# Design review: an antibody Fv against a vinculin-binding site-containing protein

Target, vinculin-binding site-containing domain-containing protein (Euteleostomi): MFVSSLQLDEGTSPEPEGSFVDYQTTMVKYSKAIAVTAQEMMTKSVTCPEELGCLASQVTTDYSQLALQGRLAAHTAEPEEIGFQIKTGVQELGHGCIFLVQKAGALQITPSDSYTKRELIECARTVTEKVLDCRRGLPSQ

Starting Fv, numbered sequentially along each chain: VH: QVQLVQSGAEVKKPGSSVKVSCKASGGTFRYAAIHWVRQAPGQGLEWIGRIIPVLDKTNYNQKFKGRATITADKSTSTAYMELSSLRSEDTAVYYCARYDPGYYAALAYWGQGTLVTVSS VL: QIQLTQSPSSLSASVGDRVTITCSASSSQKWFYWYQQKPGKAPKAWIYYASNLLSGVPSRFSGSGSGTDYTLTISSLQPEDFATYYCQQLGKTTVTFGGGTKVEIK

Backbone model:
């Protein structure tokens, strides 16, 4: 879902109205929120698996905002290499988020399954790594 | 962690060609641009060009267009830079370099350098 | 073509001195970087997007600038800071380096 939305919007993206710094800063904000939620999902997979549905919805919402801001940042970046880096990072994070949400859903069906729990923890770790690739911000000025 | 390992030093005659390799390990090779930068003895840094491997897209410093060819082999995570019609002023250390995605194309990772000496 | 004029080309300074290096671009730029290089070693990325320090770079370093004029400042020079510093501009598809500034022990 997230990756398909980003791919489909390339030919119909709205004309950018903000600055690259604003879009990039907002993208980084949502990436940090996703990392926090992914870490909480690791803890809750052990302690309180029934909360994973809410946390997965939070990841989905934050990623949708990140993808929008990332698309705008990529289009406003003058260097082609910067735009490509942002698009790639957004896509890689999106793939991680999809797997994490899928494992959260699976674990809600079988809350005591240690294999699914381990898979969720590894997906969350992957999401955290991909957030680090997107996370370094520019100064707020 | 990303590491870039280059091929060894070369001694070449004027008019010949040299091909320097740069093998990447760690990180995602095909999504990151690989840049080539040279430095003649006692001189500054000079950008030669870059490749974005997944796109097979290259861009060159105009000075080297026609003489430099940058390629990549995604299966071996190796980039190549070939410089033809060598002259004595091409004597330099040749570096490959790659950015860290969090630093917005800052070239954070550099190979150890390859000395190419062109002498008659 | 974009040209970067870096000055001075060399300077001598003592430990504790404030050092300022300038770089002027032929056109207005936002995508501007600084590198540190010690003899016999590859360059190290130091500052990205004009003013942001890479991880591990001491806080005595700062970058600033706007339009065509950019500076790197070392507030209190330390022995490990003796090196050559290069500015770099990232264009749409190309890269340009400045000529370098060699910071030497007085």
């Amino acid at each position: 879902m997230f990756v398909s939305s980003l791919q489909l919007d390339e030919g119909t993206s709205p004309e950018p109205e903000g600055s690259f710094v604003d879009y990039q800063t907002t993208m980084v904000k949502y990436s940090k929120a996703i990392a926090v939620t992914a870490q909480e999902m690791m803890t809750k997979s052990v302690t309180c698996p029934e909360e994973l549905g809410c946390l997965a919805s939070q990841v989905t919402t934050d990623y949708s905002q990140l993808a929008l801001q990332g698309r705008l940042a990529a289009h406003t970046a003058e260097p082609e290499e910067i735009g490509f880096q942002i698009k790639t990072g957004v896509q890689e994070l999106g793939h991680g988020c999809i797997f994490l949400v899928q494992k959260a859903g699976a674990l809600q069906i079988t809350p005591s399954d240690s294999y699914t729990k381990r898979e969720l923890i590894e997906c969350a770790r992957t999401v955290t790594e991909k957030v680090l690739d997107c996370r370094r911000g520019l100064p707020s000025q | 962690q990303v590491q870039l390992v280059q091929s060894g030093a070369e001694v070449k005659k004027p008019g010949s060609s040299v091909k320097v390799s740069c093998k990447a390990s760690g990180g995602t090779f095909r999504y990151a641009a690989i840049h080539w930068v040279r430095q003649a003895p006692g001189q500054g840094l000079e950008w030669i060009g870059r490749i974005i491997p997944v796109l097979d897209k290259t861009n060159y410093n105009q000075k080297f267009k026609g003489r430099a060819t940058i390629t990549a082999d995604k299966s071996t995570s190796t980039a190549y830079m070939e410089l033809s019609s060598l002259r004595s002023e091409d004597t330099a250390v040749y570096y490959c370099a790659r950015y860290d995605p969090g630093y917005y194309a800052a070239l954070a990772y550099w190979g150890q350098g390859t000395l190419v000496t062109v002498s008659s | 073509q974009i040209q970067l004029t870096q000055s001075p080309s060399s300077l001598s300074a003592s430990v504790g001195d404030r050092v300022t290096i300038t770089c002027s671009a032929s056109s207005s730029q936002k995508w501007f970087y600084w590198y540190q290089q010690k003899p016999g070693k590859a360059p190290k990325a130091w500052i990205y997007y004009a003013s942001n320090l890479l991880s591990g770079v001491p806080s005595r370093f700062s970058g600033s600038g706007s339009g065509t004029d950019y500076t790197l400042t070392i507030s209190s020079l330390q022995p490990e800071d003796f090196a050559t510093y290069y500015c770099q501009q990232l264009g749409k598809t190309t890269v340009t380096f400045g000529g370098g500034t060699k910071v030497e022990i007085k």

All structures and binding effects were computed predictions, not measurements.

## The Phe20 patch and the Arg136 loop

Candidate 1 made VL W31K, replacing a tryptophan that lay against target Phe20, Ala77, Pro79 and Ile82. Predicted binding deteriorated sharply versus the incumbent, the starting Fv. No reliable pose emerged, probably because a flexible, charged lysine could not cover this nonpolar patch.

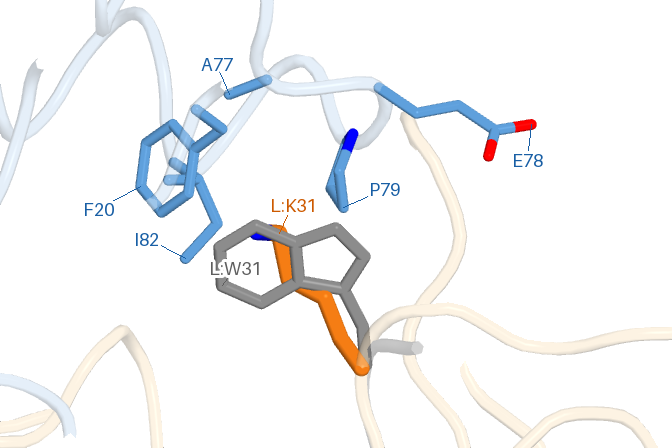
VL W31K overlaid on the incumbent's pose, with the old side chain gray, the new one orange, and target residues including Phe20, Pro79 and Ile82 blue. Throughout, dashed lines are the polar contacts of just the one model drawn; the discussion ignores those that don't recur across predictions.

Candidate 2 combined VH D100G, VH Y104E and VL Y49N. On the target, the aspartate had formed a salt bridge with Arg136, the VH tyrosine had hydrogen-bonded to Gln24 and touched Leu138, and the VL tyrosine had met Val21. The edits were expected to lower affinity. Those contacts disappeared, and VH Glu104 rested on target Gly137. New contacts from VH Pro101 and Tyr103 to target Arg136 apparently did not compensate.

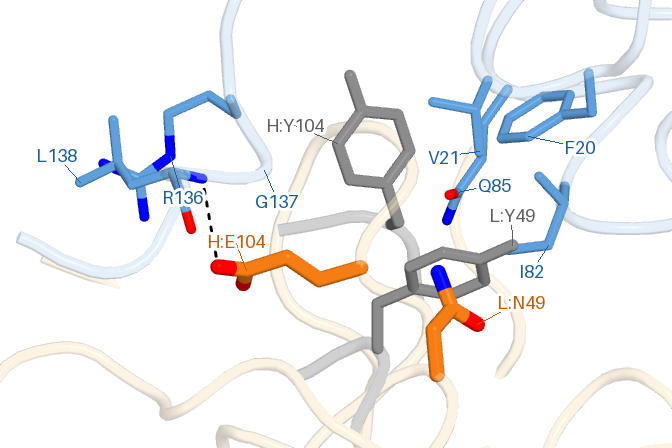
VH Y104E and VL Y49N near target Val21, Arg136, Gly137 and Leu138.

Candidate 3 made VL W31F, at the tryptophan covering the target's Phe20 patch. Against the incumbent, it ranked lower for predicted binding. Phenylalanine kept target Phe20, Pro79 and Ile82 but lost Ala77. The smaller ring probably covered the patch less fully, a cost that a new salt bridge from VH Arg50 to target Glu80 did not offset.

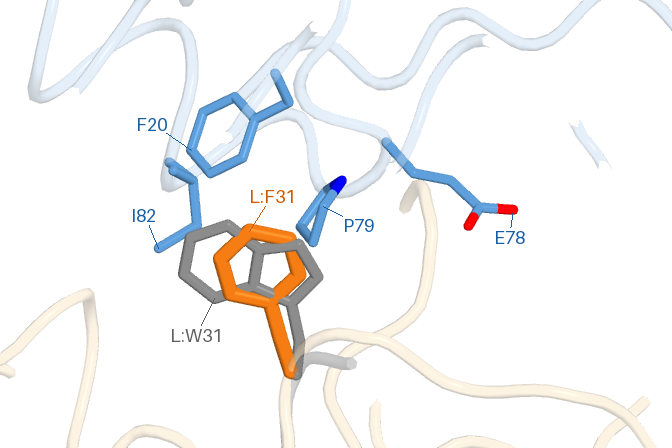
VL W31F near target Phe20, Pro79 and Ile82, with the incumbent overlaid on the new pose.

## The Glu80–Thr88 helix and its flanks

Candidate 4 carried VH Y31N, VH Y104T and VL K92G. The tyrosines had touched target Thr88 and the Gln24/Leu138 pair, respectively, while the lysine had shared a backbone hydrogen bond with target Glu80. Binding was predicted to deteriorate greatly. The complex could not be modelled with confidence. Lost aromatic packing was a plausible cause, though no edit was isolated.

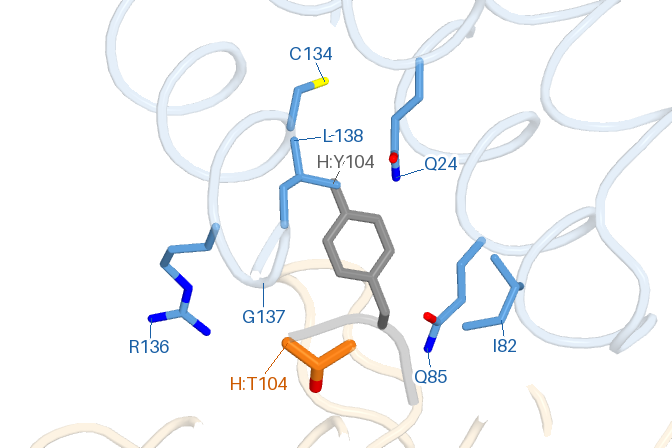
VH Y104T near target Gln24, Ile82, Arg136 and Leu138.

Candidate 5 introduced VH I52W, VH A105N and VL G91L. The isoleucine had rested on target Phe84, the alanine had grazed target Glu81 and Ile82, and the glycine had brushed target Pro79. Grafting these onto the incumbent greatly loosened its predicted grip. No dependable pose remained. Every replacement was larger, which suggested crowding against the helix.

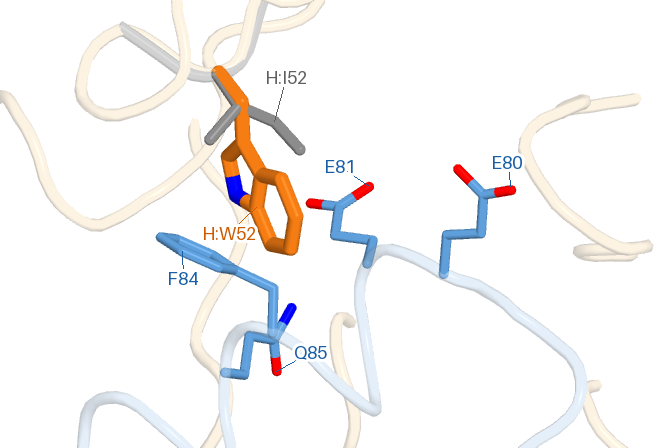
VH I52W overlaid on the incumbent's pose, near target Glu81 and Phe84.

Candidate 6 made VH Y103E, VH A105L and VL S51F. The tyrosine had lain against target Arg136, the alanine had skimmed the helix, and the serine had lacked a consistent partner. Modelled binding fell far below the incumbent's. The pose was too uncertain to assign contacts, but the lost ring or added bulk at VH 105 could have been responsible.

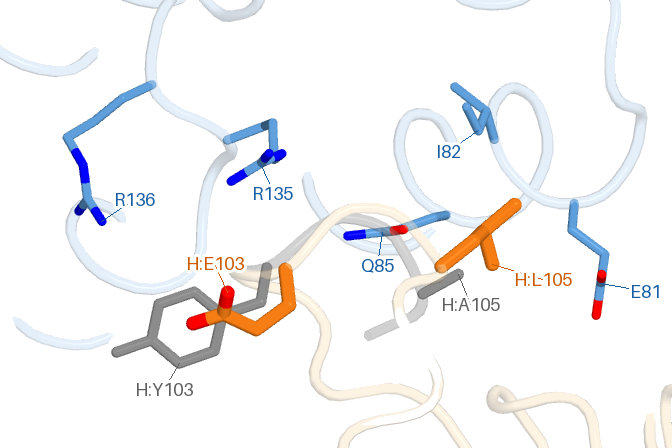
VH A105L and Y103E near target Glu81, Ile82 and Arg136.

Candidate 7 combined VH Y99T, VL W31R and VL T93I. On the target, the old residues had contacted Glu81 and Gln85, the Phe20 patch, and Glu80, respectively. The set was expected to lower affinity substantially. It gave no trustworthy pose. As in candidate 1, a positive charge faced the nonpolar patch, making VL W31R a likely contributor.

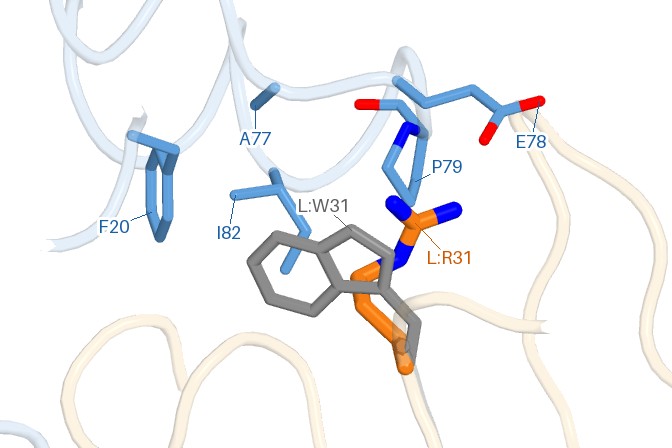
VL W31R overlaid on the incumbent's pose, near target Phe20, Ala77, Pro79 and Ile82.

Candidate 8 made VH A105G, at the alanine that only just reached target Glu81 and Ile82. Benchmarked against the incumbent, it ranked higher for predicted binding and took its place. Glycine merely grazed target Ile82, but VH Tyr99 gained hydrogen bonds to target Gln85 and the Glu81 backbone. Removing the methyl group may have let CDR-H3 settle better against the helix.

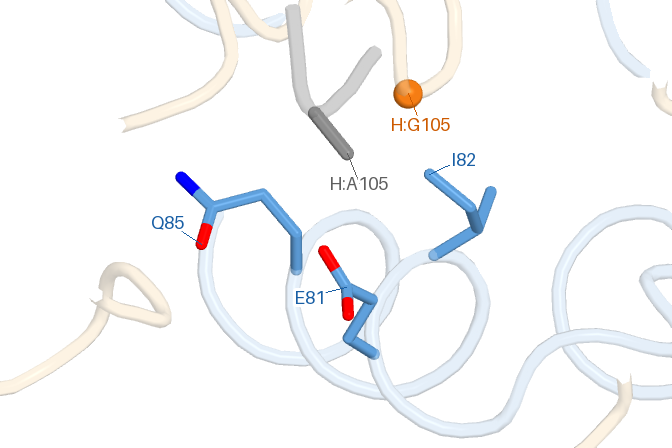
VH A105G near target Glu81, Ile82 and Gln85.

Candidate 9 paired VH Y99T with VL N52M. The tyrosine had hydrogen-bonded to target Glu81 and Gln85, and the asparagine had touched target Pro139. Binding was predicted to improve, and both edits were carried forward. Threonine kept the Gln85 bond, and methionine stayed on Pro139. VH Tyr104, VL Tyr49 and VL Leu90 gained packing against target Arg136, Pro139 and Glu81, respectively, while VH Asp100 lost its salt bridge and VL Trp31 left target Ala77. The smaller threonine may have allowed this repacking, although neither edit was tested alone.

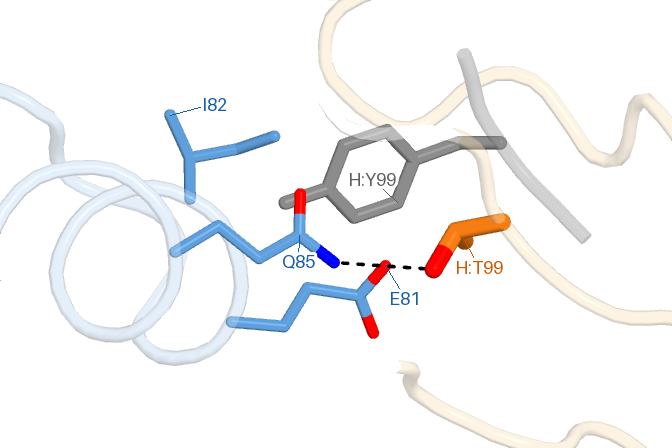
VH Y99T near target Glu81, Ile82 and Gln85.

Candidate 10 carried VH H35K, VH V54G and the reversion VL M52N. The histidine had hydrogen-bonded to target Glu81, while the valine and methionine had touched target Phe84 and Pro139, respectively. Adding these edits improved the modelled grip, giving a new incumbent. VH Lys35 formed a salt bridge with target Glu81, glycine scarcely reached Phe84, and asparagine kept Pro139. The VH Pro101 backbone took over the bond to target Gln85 from VH Thr99, and VL Trp31 regained target Ala77. Charge pairing was a plausible source of the gain, but the edits were not separated.

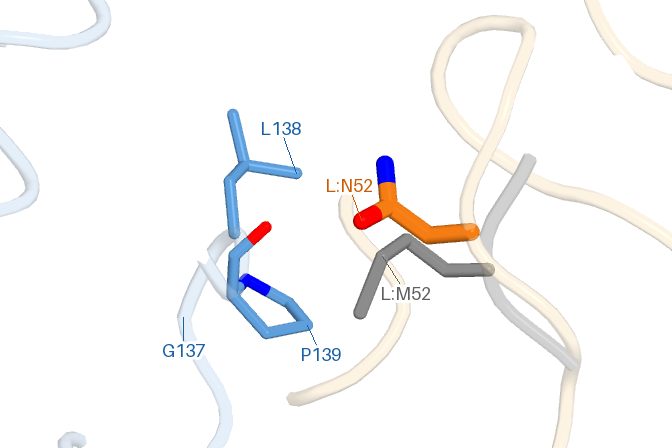
VL M52N near target Gly137, Leu138 and Pro139.

## Phe84, Pro79 and the target's C-terminal loop

Candidate 11 made VH L55N, VH Y104E and VL L90S. On the target, the VH leucine had touched Phe84; the tyrosine had spanned Phe20, Gln24, Ile82, Arg136 and Leu138; and the VL leucine had covered Pro79, Glu81 and Ile82. Computed binding deteriorated versus the incumbent. The pose shifted, and VH Glu104 formed a salt bridge with target Arg136 but lost Ile82, Leu138 and the Gln24 hydrogen bond. Asparagine still met target Phe84, while serine kept only Pro79. Lost nonpolar packing probably outweighed the new charge pair.

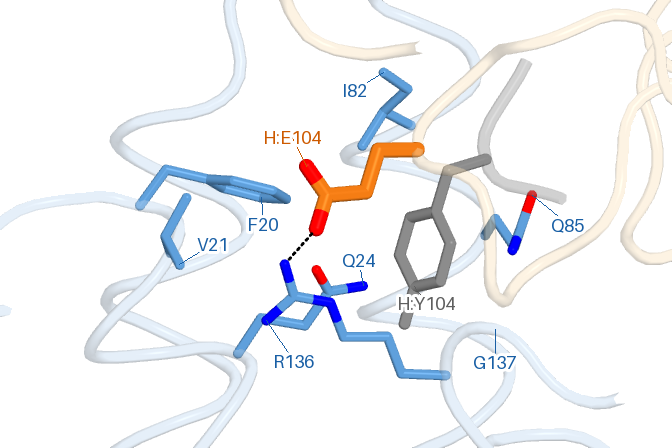
VH Y104E near target Phe20, Gln24, Ile82 and Arg136.

Candidate 12 introduced VL S51R and G91A, at a serine with no regular target contact and a glycine that grazed target Pro79. The edits were expected to leave affinity about the same and were not retained. Arginine only brushed target Gln141, as alanine did Pro79, and the bond to target Gln85 passed back to VH Thr99. Neither side chain seemed to engage enough surface to matter.

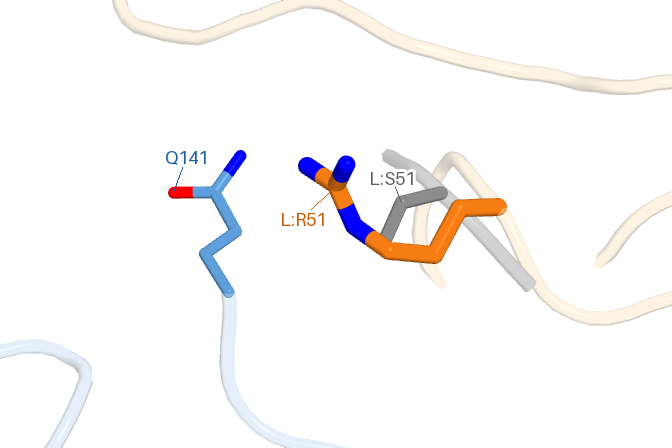
VL S51R near target Gln141.

Candidate 13 combined VH L55N, VL W31F and VL L54A. The VH leucine had touched target Phe84, the tryptophan had covered the Phe20 patch, and the VL leucine had made no lasting contact. It ranked below the incumbent for predicted binding. The replacements kept the same partners, while VL Tyr48 lost target Leu138 and VL Tyr49 gained target Phe20. These contacts explained little, although VL W31F alone had also ranked lower.

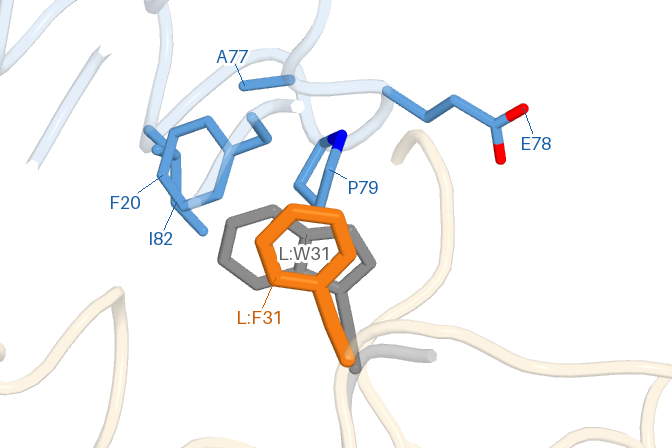
VL W31F near target Phe20, Ala77, Pro79 and Ile82.

## Around Glu81 and Ile82

Candidate 14 paired VH G105V with VL L90I. The glycine had skimmed target Glu81 and Ile82, and the leucine had covered both along with Pro79. Binding was predicted to weaken greatly. Valine now pressed against target Glu81 and Ile82, isoleucine retained only Pro79, and VH Pro101 lost its bond to target Gln85. Both new side chains branch near the backbone and may have fitted this tight space poorly.

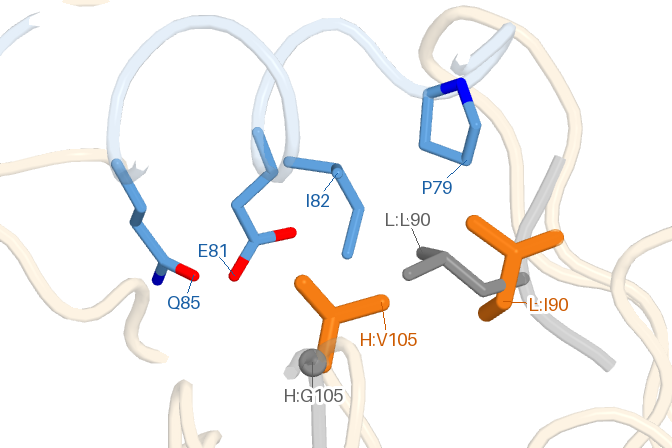
VL L90I and VH G105V near target Pro79, Glu81, Ile82 and Gln85.

Candidate 15 made VH Y31T and VL L90K, replacing the tyrosine on target Thr88 and the leucine on target Pro79, Glu81 and Ile82. Grafting them onto the incumbent greatly loosened its predicted grip. Threonine touched target Phe84 and Thr88 and bonded through its backbone to Gln85. Lysine formed a salt bridge with target Glu81 but lost Ile82, and VL Tyr48 and Tyr49 lost target Leu138. With VH Lys35 and Arg50 already pairing with that glutamate, more charge may have been a poor exchange for packing.

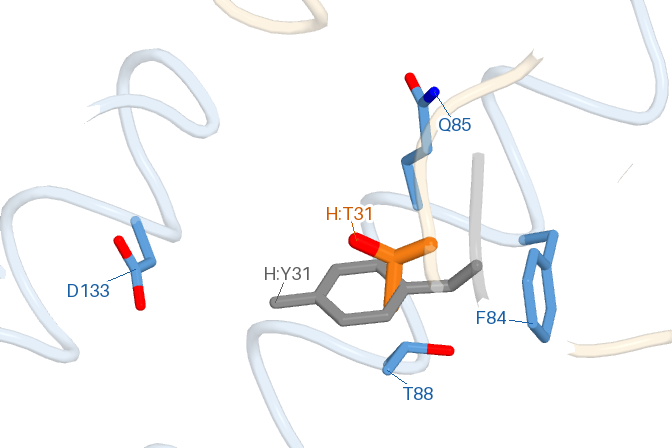
VH Y31T near target Phe84, Gln85 and Thr88.

## The whole interface

Candidate 10 was the best overall and ranked far above the start for predicted binding. Its net edits were VH H35K, V54G, Y99T and A105G.

Final Fv: VH: QVQLVQSGAEVKKPGSSVKVSCKASGGTFRYAAIKWVRQAPGQGLEWIGRIIPGLDKTNYNQKFKGRATITADKSTSTAYMELSSLRSEDTAVYYCARTDPGYYGALAYWGQGTLVTVSS VL: QIQLTQSPSSLSASVGDRVTITCSASSSQKWFYWYQQKPGKAPKAWIYYASNLLSGVPSRFSGSGSGTDYTLTISSLQPEDFATYYCQQLGKTTVTFGGGTKVEIK

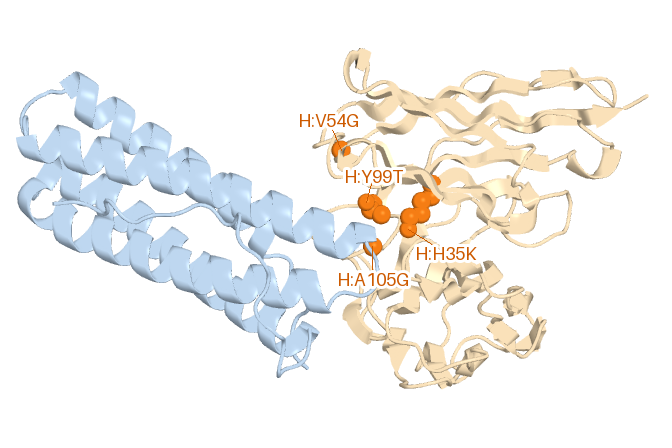
The final complex, with the target pale blue, the binder pale orange and side chains that differ from the start as orange spheres.

The predictions favored positive charges facing the target's acidic helix: VH Lys35 and Arg50 at Glu81, VH Lys57 at Glu80, and VH Arg30 at Glu92. They also favored large aromatics, with VL Trp31 over the target's Phe20 patch and VH Tyr104 between target Gln24 and the Arg136 loop. Aliphatic packing came from VL Leu90 on target Pro79 and Ile82, and from VH Ile52 and Leu55 on target Phe84. Close to the helix, glycine was preferred at VH 105, and threonine was accommodated at VH 99 alongside it.

The predictions argued against a smaller ring or positive charge at VL 31, bulk at VH 105, small or acidic replacements for VH Tyr104, and serine, isoleucine or lysine at VL 90. Only VL 31 and VH 105 were edited alone, so the other preferences were less certain.